# Fitting a minibinder to a VOC domain protein

The surface covered by this 85-residue minibinder consisted mostly of beta strands, with adjoining loops and a stretch of helix. It belonged to the target, a VOC domain-containing protein from Pseudomonadota. All structures and effects described here came from computational prediction, not from measurement.

Target sequence: MSAPARAFAPTRLQNVYLVAEQPAALHAFYSEALGLSLKFADGERWYQYGVGGGNVSLACREEAAPATSGAVMVFEVADFDGAAERIAAAGGQVLGLRDMGPHGAVLSLRDPEGHVVQLFRRSPPADAKARS

Starting binder sequence: MPLIVTAKKLSDDQFRFSVSRGDRELSVLVVRDGDDIWVRLRETNNKGITPMQAFYPADEFDGFDEDAMEELAESVAEWFLEENR

Here is the predicted structure of the unmutated complex.
């Protein structure tokens, strides 16, 4: 129903992650003290938990969006057409776009109060690219 | 210069691929999580390059098997290496 006039409208809350200065210690807090259930880990660089169908994660500094100091919401979007202009007009700041071609793209931004947010476009459906 | 790939199955839902080309060395973690395939890639011997993360509909693949996921890991690695030449 919603018109695709805004390709960057979120379609899913893909993840929420915290930047962890001491990832293993913080993982122990969330898993042992709070009882979150780990889905997977990538060494001490990333811990991802499942909570009620959603994802909550811990990221080491190197894995996190630039300039973040807290939690990062990651929203899945269809594309980024018009996003930079709309964000800037509304008082936000685009921090960067990493275009990964057939593997998707991530746009990092800061909202008007300085919270870092990421919009993520995943890989296009196979039928859209299935030319052989 | 060809990619050199070795695989390690971490679980029924996780593979890690060590991918190299010359002196470039990458770690590619591939995870099945419900309807998504997650790919996390970093260069292990170069701290100046931002790690990469990607997501794919799981139904693009006939299953979560090593050969299919290795092909995916190689595709992601190739893009990453070209992006950061």
């Amino acid at each position: 129903m919603s018109a695709p006039a805004r390709a960057f409208a979120p379609t899913r809350l893909q993840n929420v992650y915290l930047v962890a200065e001491q990832p293993a210690a913080l993982h122990a807090f969330y898993s042992e003290a709070l009882g979150l259930s780990l889905k997977f880990a990538d060494g001490e660089r990333w811990y991802q938990y499942g909570v009620g169908g959603g994802n909550v994660s811990l990221a080491c500094r190197e894995e996190a969006a630039p300039a973040t100091s807290g939690a990062v919401m990651v929203f899945e979007v269809a594309d980024f057409d018009g996003a930079a202009e709309r964000i800037a007009a509304a008082g936000g700041q685009v921090l960067g776009l990493r275009d990964m071609g057939p593997h998707g793209a991530v746009l990092s931004l800061r909202d008007p109060e300085g919270h870092v947010v990421q919009l993520f476009r995943r890989s296009p459906p196979a039928d859209a690219k299935a030319r052989s | 210069m060809p990619l050199i790939v070795t695989a390690k199955k971490l679980s029924d839902d996780q593979f890690r691929f060590s991918v190299s080309r010359g002196d470039r060395e990458l770690s590619v973690l591939v995870v099945r999580d419900g309807d998504d395939i997650w790919v996390r890639l970093r260069e292990t011997n170069n701290k100046g390059i931002t790690p990469m993360q990607a997501f794919y509909p799981a139904d693009e693949f006939d299953g979560f098997d090593e050969d299919a996921m290795e092909e995916l890991a190689e595709s992601v690695a190739e893009w990453f290496l070209e992006e950061n030449r």

The binder's strands lay against target Phe40, Phe120 and several charged residues, while its helix met the target around His103. Each candidate introduced one or two swaps into the working design, the best sequence so far, and was compared with it.

## 1. Lys47Arg and Phe55Val

In the presence of Lys47Arg and Phe55Val, predicted binding to the target was enhanced. Binder Arg47, in a loop, made no steady contact. On the fifth strand, Val55 still rested against target Phe120 but lacked the phenylalanine's contacts with target Gln14 and Ser123. The contacts did not explain the gain, and neither swap was tested alone. Both entered the working design.

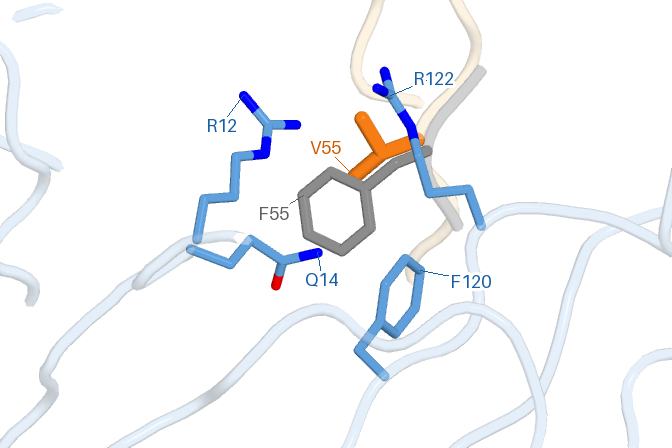
Binder Phe55Val with target Arg12, Gln14, Phe120 and Arg122, showing the old side chain in gray, the new in orange and the target's residues in blue. Each close-up shows one of several predicted models, with close polar atoms joined by dashes; the text counts only contacts that most of the models share.

## 2. Gln53Trp and Trp79Thr

For the Gln53Trp and Trp79Thr variant, the computed affinity declined. Binder Trp53 reached target Val74, Val106 and Phe120. On the helix, however, Trp79 had covered target Asp99 through His103, whereas threonine met only Met100 and His103. Losing that broad ring may have outweighed the new packing, though the effects could not be separated.

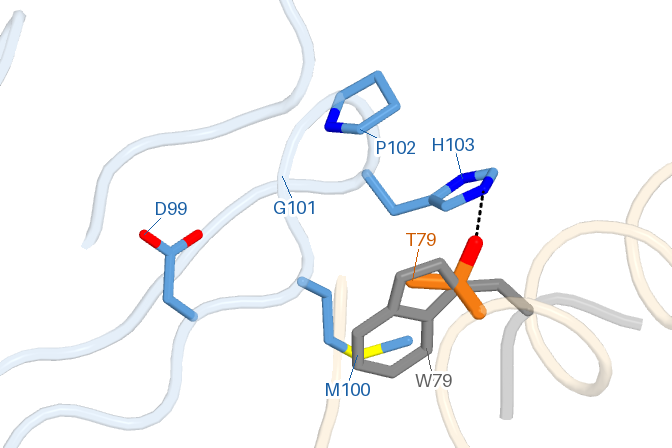
Binder Trp79Thr with target Asp99, Met100, Gly101, Pro102 and His103.

## 3. Arg42Tyr

Once Arg42Tyr was introduced, the modelled interaction strengthened. On the binder's fourth strand, Arg42 had held its positive charge close to target Arg45. Tyrosine kept the contact, probably relieving repulsion while offering a flat ring to the arginine. The swap joined the working design.

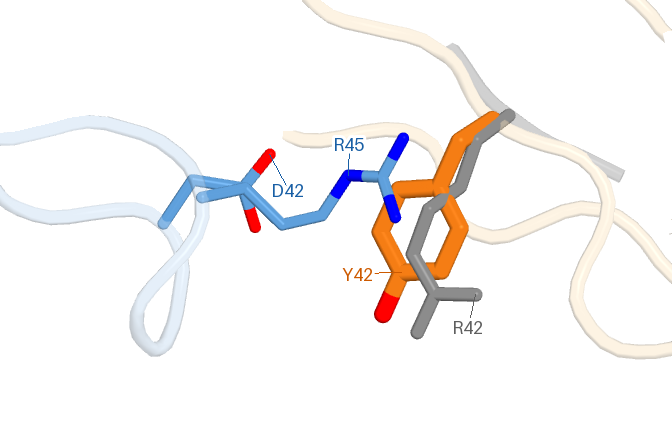
Binder Arg42Tyr with target Asp42 and Arg45.

## 4. Glu71Ala

The Glu71Ala substitution was essentially neutral for predicted affinity. Neither side chain at this position on the binder's helix made a lasting target contact, so there was apparently little to gain or lose. Glu71 stayed.

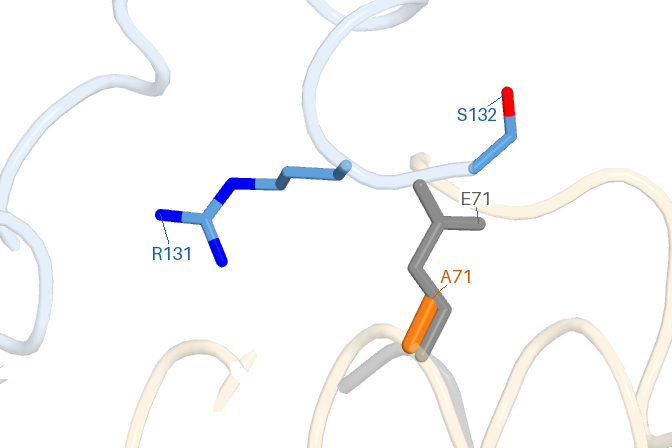
Binder Glu71Ala with target Arg131 and Ser132.

## 5. Tyr42Gln

What Tyr42Gln did to predicted binding was reduce it. Binder Gln42 remained against target Arg45 and even formed a hydrogen bond with it. Since glutamine and tyrosine are both uncharged, the comparison suggested that the aromatic ring had value beyond removing a repulsion. Tyr42 was retained.

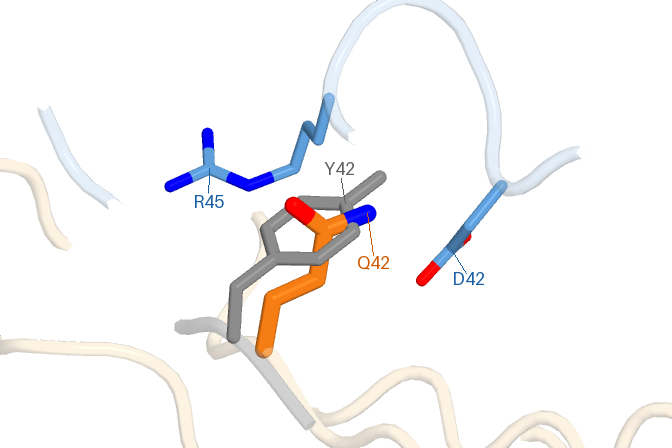
Binder Tyr42Gln with target Asp42 and Arg45.

## 6. Val76Gln

Against the target, the Val76Gln form was predicted to perform about on a par with the working design. This residue on the binder's helix still leaned on target His103 and gained a backbone hydrogen bond to it. The position seemed to accept either side chain, and Val76 remained.

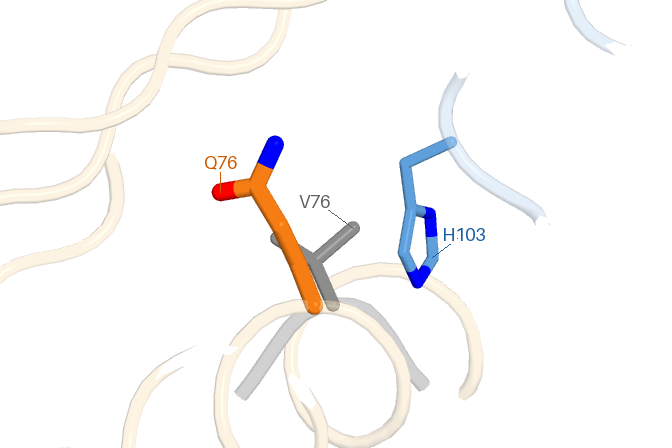
Binder Val76Gln with target His103.

## 7. Tyr42Phe and Val55Ala

With Tyr42Phe and Val55Ala present, modelled binding appeared largely unaffected. Binder Phe42 preserved the contact with target Arg45, suggesting that the tyrosine hydroxyl was dispensable. Binder Ala55 only grazed target Phe120, but neighboring Ala54 now met that ring, perhaps compensating. Neither swap was adopted.

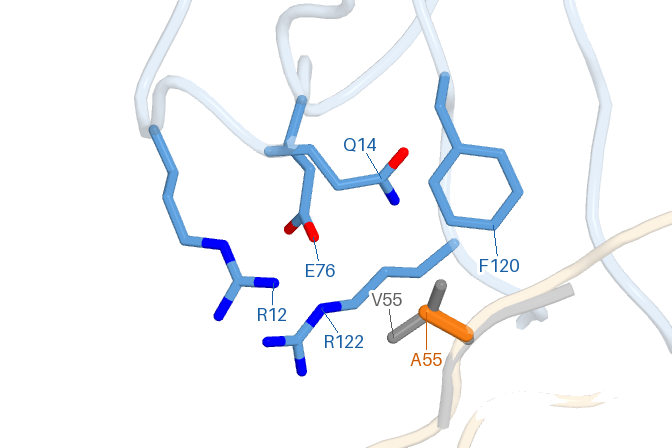
Binder Val55Ala with target Arg12, Gln14, Glu76, Phe120 and Arg122.

## 8. Asp36Arg

For the Asp36Arg variant, predicted affinity fell sharply. Asp36, on the binder's fourth strand, had formed salt bridges with target Arg12 and Arg122. Reversing its charge probably turned those attractions into repulsions, for which a new salt bridge to target Glu76 did not make up.

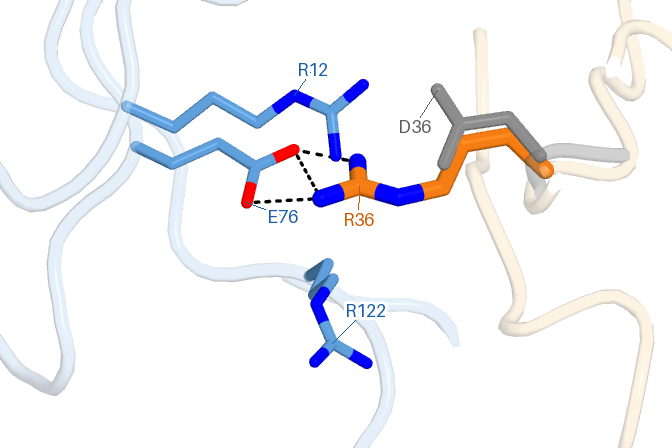
Binder Asp36Arg with target Arg12, Glu76 and Arg122.

## 9. Ala54Phe

Once Ala54Phe was introduced, the computed interaction weakened greatly. Alanine on the binder's fifth strand had fitted against target His103. Phenylalanine also reached target Met100, but binder Leu29 and Arg40 lost contact with target Phe40. The bulky ring may have shifted the binder out of a close fit.

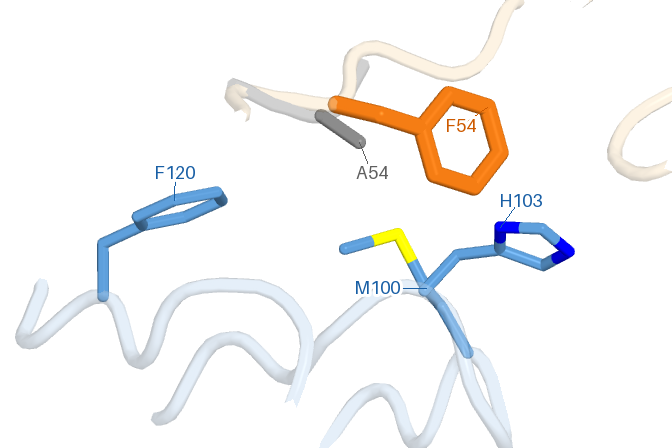
Binder Ala54Phe with target Met100, His103 and Phe120.

## 10. Gln14Asn and Tyr42Phe

The Gln14Asn and Tyr42Phe substitutions together reduced predicted affinity. Binder Gln14, on the second strand, had only brushed target Lys39 and Phe40, and the shorter asparagine brushed Phe40 alone. Binder Phe42 still lay against target Arg45. Its earlier tolerance cast some suspicion on Asn14, but the contacts offered no clear explanation.

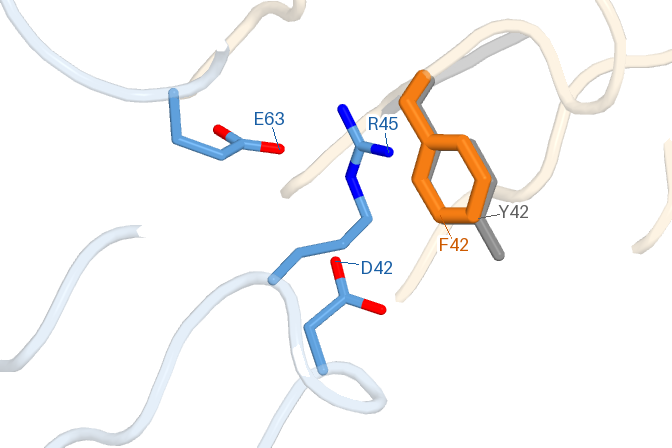
Binder Tyr42Phe with target Asp42, Arg45 and Glu63.

## 11. Arg40Glu

The effect of Arg40Glu on predicted binding was to reduce it severely. From the binder's fourth strand, Arg40 had lain against target Phe40 and Trp46 and formed salt bridges with target Asp42 and Glu63. Glutamate lost those bridges and the Trp46 contact, and brought a like charge near Glu63. This spot appeared to favor a positive residue despite nearby target Arg45.

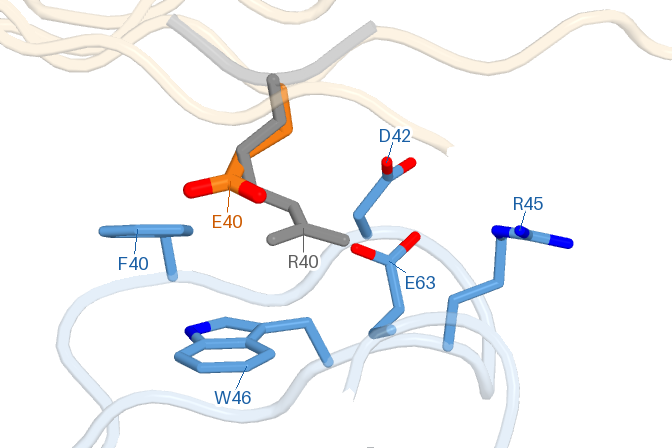
Binder Arg40Glu with target Phe40, Asp42, Arg45, Trp46 and Glu63.

## 12. Val31His

Against the target, the Val31His form was predicted to perform far worse than the working design. Both residues touched target Phe40 from the binder's third strand, but with histidine, binder Arg40 lost its salt bridge to target Asp42. A larger, more polar side chain probably fitted poorly here and disturbed its surroundings.

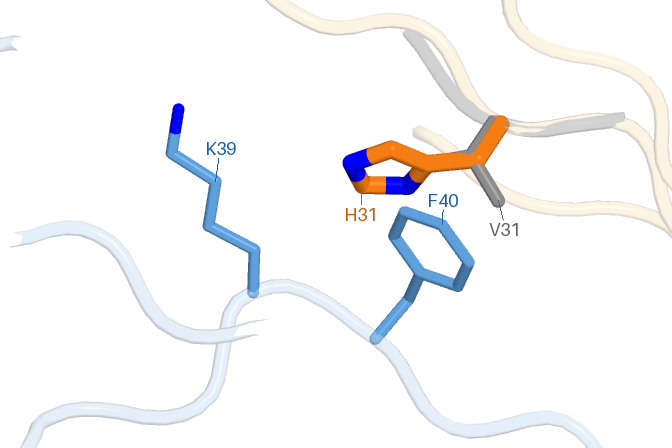
Binder Val31His with target Lys39 and Phe40.

## 13. Asp33Glu

In the presence of Asp33Glu, computed binding was diminished. This residue on the binder's third strand kept its salt bridge to target Lys39, yet binder Arg40 lost hold of target Phe40 and Asp42. The extra methylene group may have altered how the strands sat, even with the charge conserved.

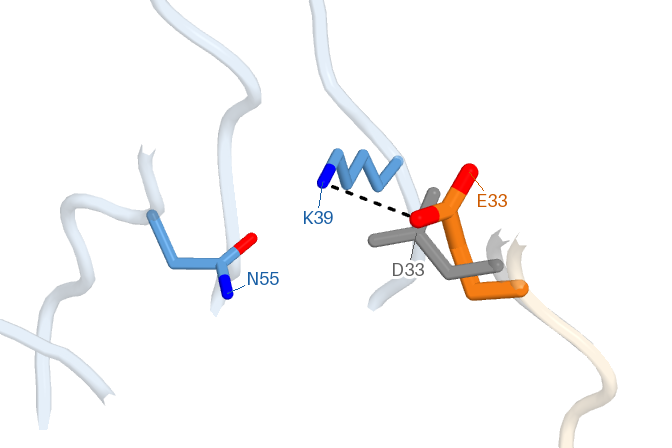
Binder Asp33Glu with target Lys39 and Asn55.

## 14. Leu29Ala and Phe80Leu

For the Leu29Ala and Phe80Leu variant, modelled affinity dropped. Leu29, on the binder's third strand, had rested on target Phe40 and Asp42. Alanine scarcely reached Asp42, and binder Arg40 lost its bridge to that residue. Binder position 80 stayed at the fringe of target Arg98. Lost leucine packing was a plausible cause, although it was not isolated.

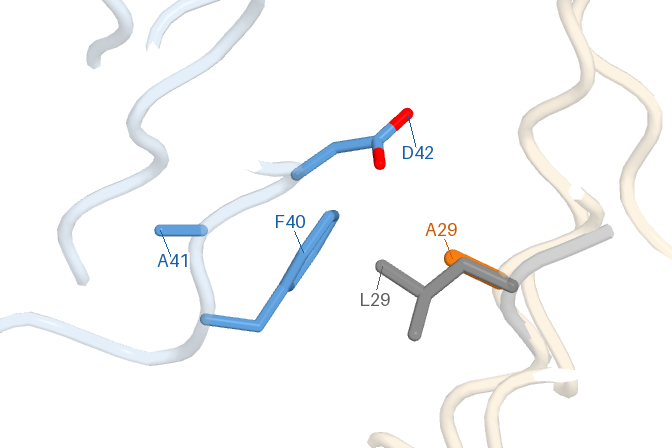
Binder Leu29Ala with target Phe40, Ala41 and Asp42.

## 15. Arg16Tyr

Once Arg16Tyr was introduced, the predicted interaction weakened. Arg16, on the binder's second strand, had formed a salt bridge with target Asp42, whereas tyrosine found no stable partner. The swap that had helped opposite a positive residue probably failed here because it removed an attraction.

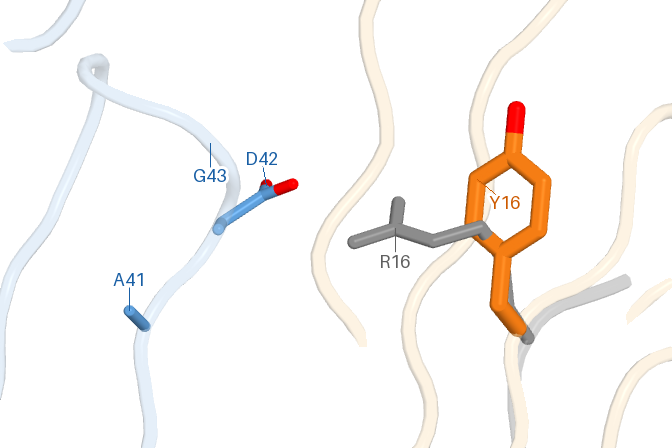
Binder Arg16Tyr with target Ala41, Asp42 and Gly43.

## 16. Arg40Tyr

The Arg40Tyr substitution greatly reduced computed affinity. Binder Tyr40 packed against target Phe40 and Trp46 and made hydrogen bonds to Trp46 and Gln48, but could not form salt bridges with target Asp42 and Glu63. Together with the glutamate result, this pointed to positive charge as the key property at this position.

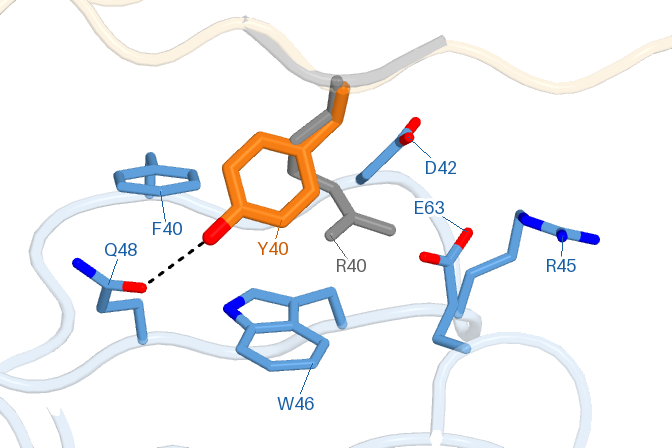
Binder Arg40Tyr with target Phe40, Asp42, Arg45, Trp46, Gln48 and Glu63.

## 17. Gln14Leu and Tyr56Ala

What Gln14Leu and Tyr56Ala did to modelled binding was lower it. Binder Leu14 had no steady target contact. On the binder's fifth strand, Tyr56 had both packed against and hydrogen-bonded to target His103, and alanine did neither. That loss was a likely contributor, though the swap at position 14 may have shared the cost.

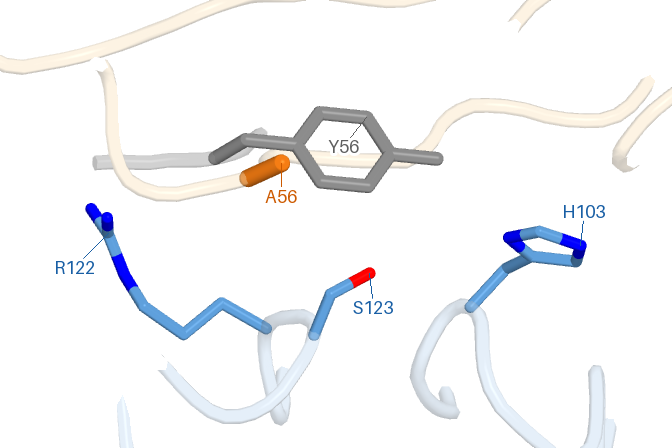
Binder Tyr56Ala with target His103, Arg122 and Ser123.

## 18. Arg47Pro and Phe80Trp

The form carrying Arg47Pro and Phe80Trp was predicted to bind less well than the working design. Binder positions 47 and 80 remained in only marginal contact with target Glu62 and Arg98, respectively. Elsewhere, binder Ser75 lost a hydrogen bond to target His103, and binder Trp79 left target Gly101. A stiffer loop or a crowded helix might have been responsible.

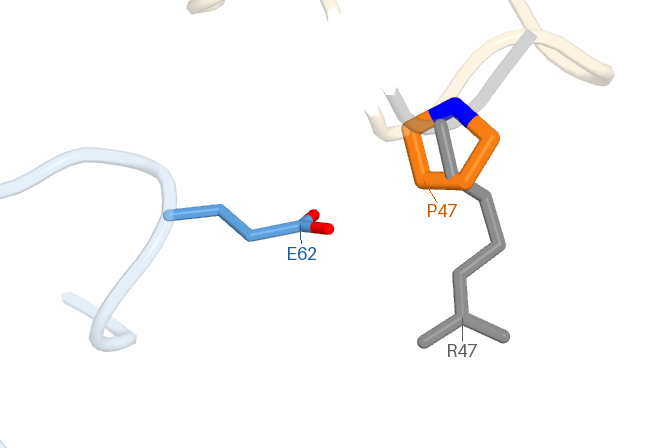
Binder Arg47Pro with target Glu62.

## 19. Pro57Asp

In the presence of Pro57Asp, predicted binding to the target was enhanced. Proline on the binder's fifth strand had hardly reached target Arg122. Aspartate formed a salt bridge with it, and binder Tyr56 gained a backbone hydrogen bond to the same arginine. Pairing with that charge probably accounted for the gain, and the swap entered the working design.

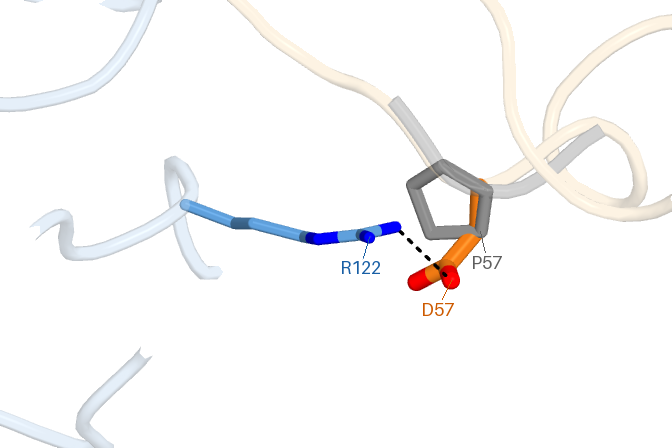
Binder Pro57Asp with target Arg122.

## The resulting design

The best design combined Lys47Arg, Phe55Val, Arg42Tyr and Pro57Asp. Its interface was modelled with confidence, and its predicted binding was far better than that of the starting binder.

Final binder sequence: MPLIVTAKKLSDDQFRFSVSRGDRELSVLVVRDGDDIWVRLYETNNRGITPMQAVYDADEFDGFDEDAMEELAESVAEWFLEENR

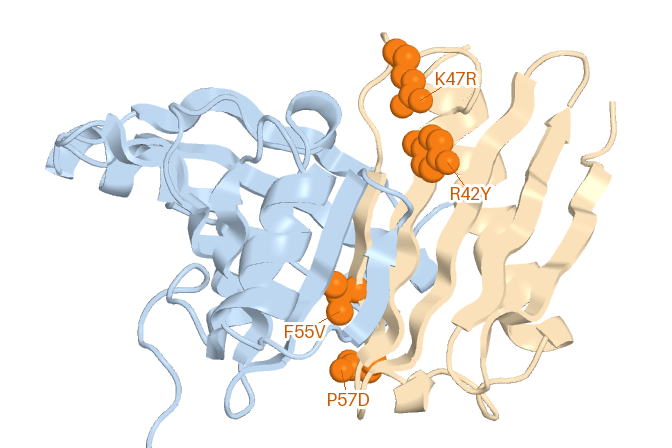
The whole final complex, with the target in pale blue, the binder in pale orange and side chains that differ from the start as orange spheres.

## What this target wants from a binder

The predictions favored matching charges locally. Binder Arg40 faced target Asp42 and Glu63, with binder Arg16 also engaging Asp42. Binder Asp36 paired with target Arg12 and Arg122, Asp57 with target Arg122, and Asp33 with target Lys39. Opposite target Arg45, binder position 42 did best with an uncharged aromatic ring.

They also favored closely fitted packing: compact, nonpolar Val31 in the binder against target Phe40, and small Ala54 against target His103. Binder Leu29 on target Phe40, Tyr56 on target His103 and Trp79 across target Asp99 to His103 appeared worth keeping, although each was altered only alongside another swap.

The changes to avoid, by these predictions, were reversing the charge at binder position 36, removing the positive charge at 16 or 40, enlarging 31 or 54, and lengthening 33. New hydrogen bonds alone did not reliably improve predicted binding, particularly when they came at the expense of salt bridges or an aromatic contact.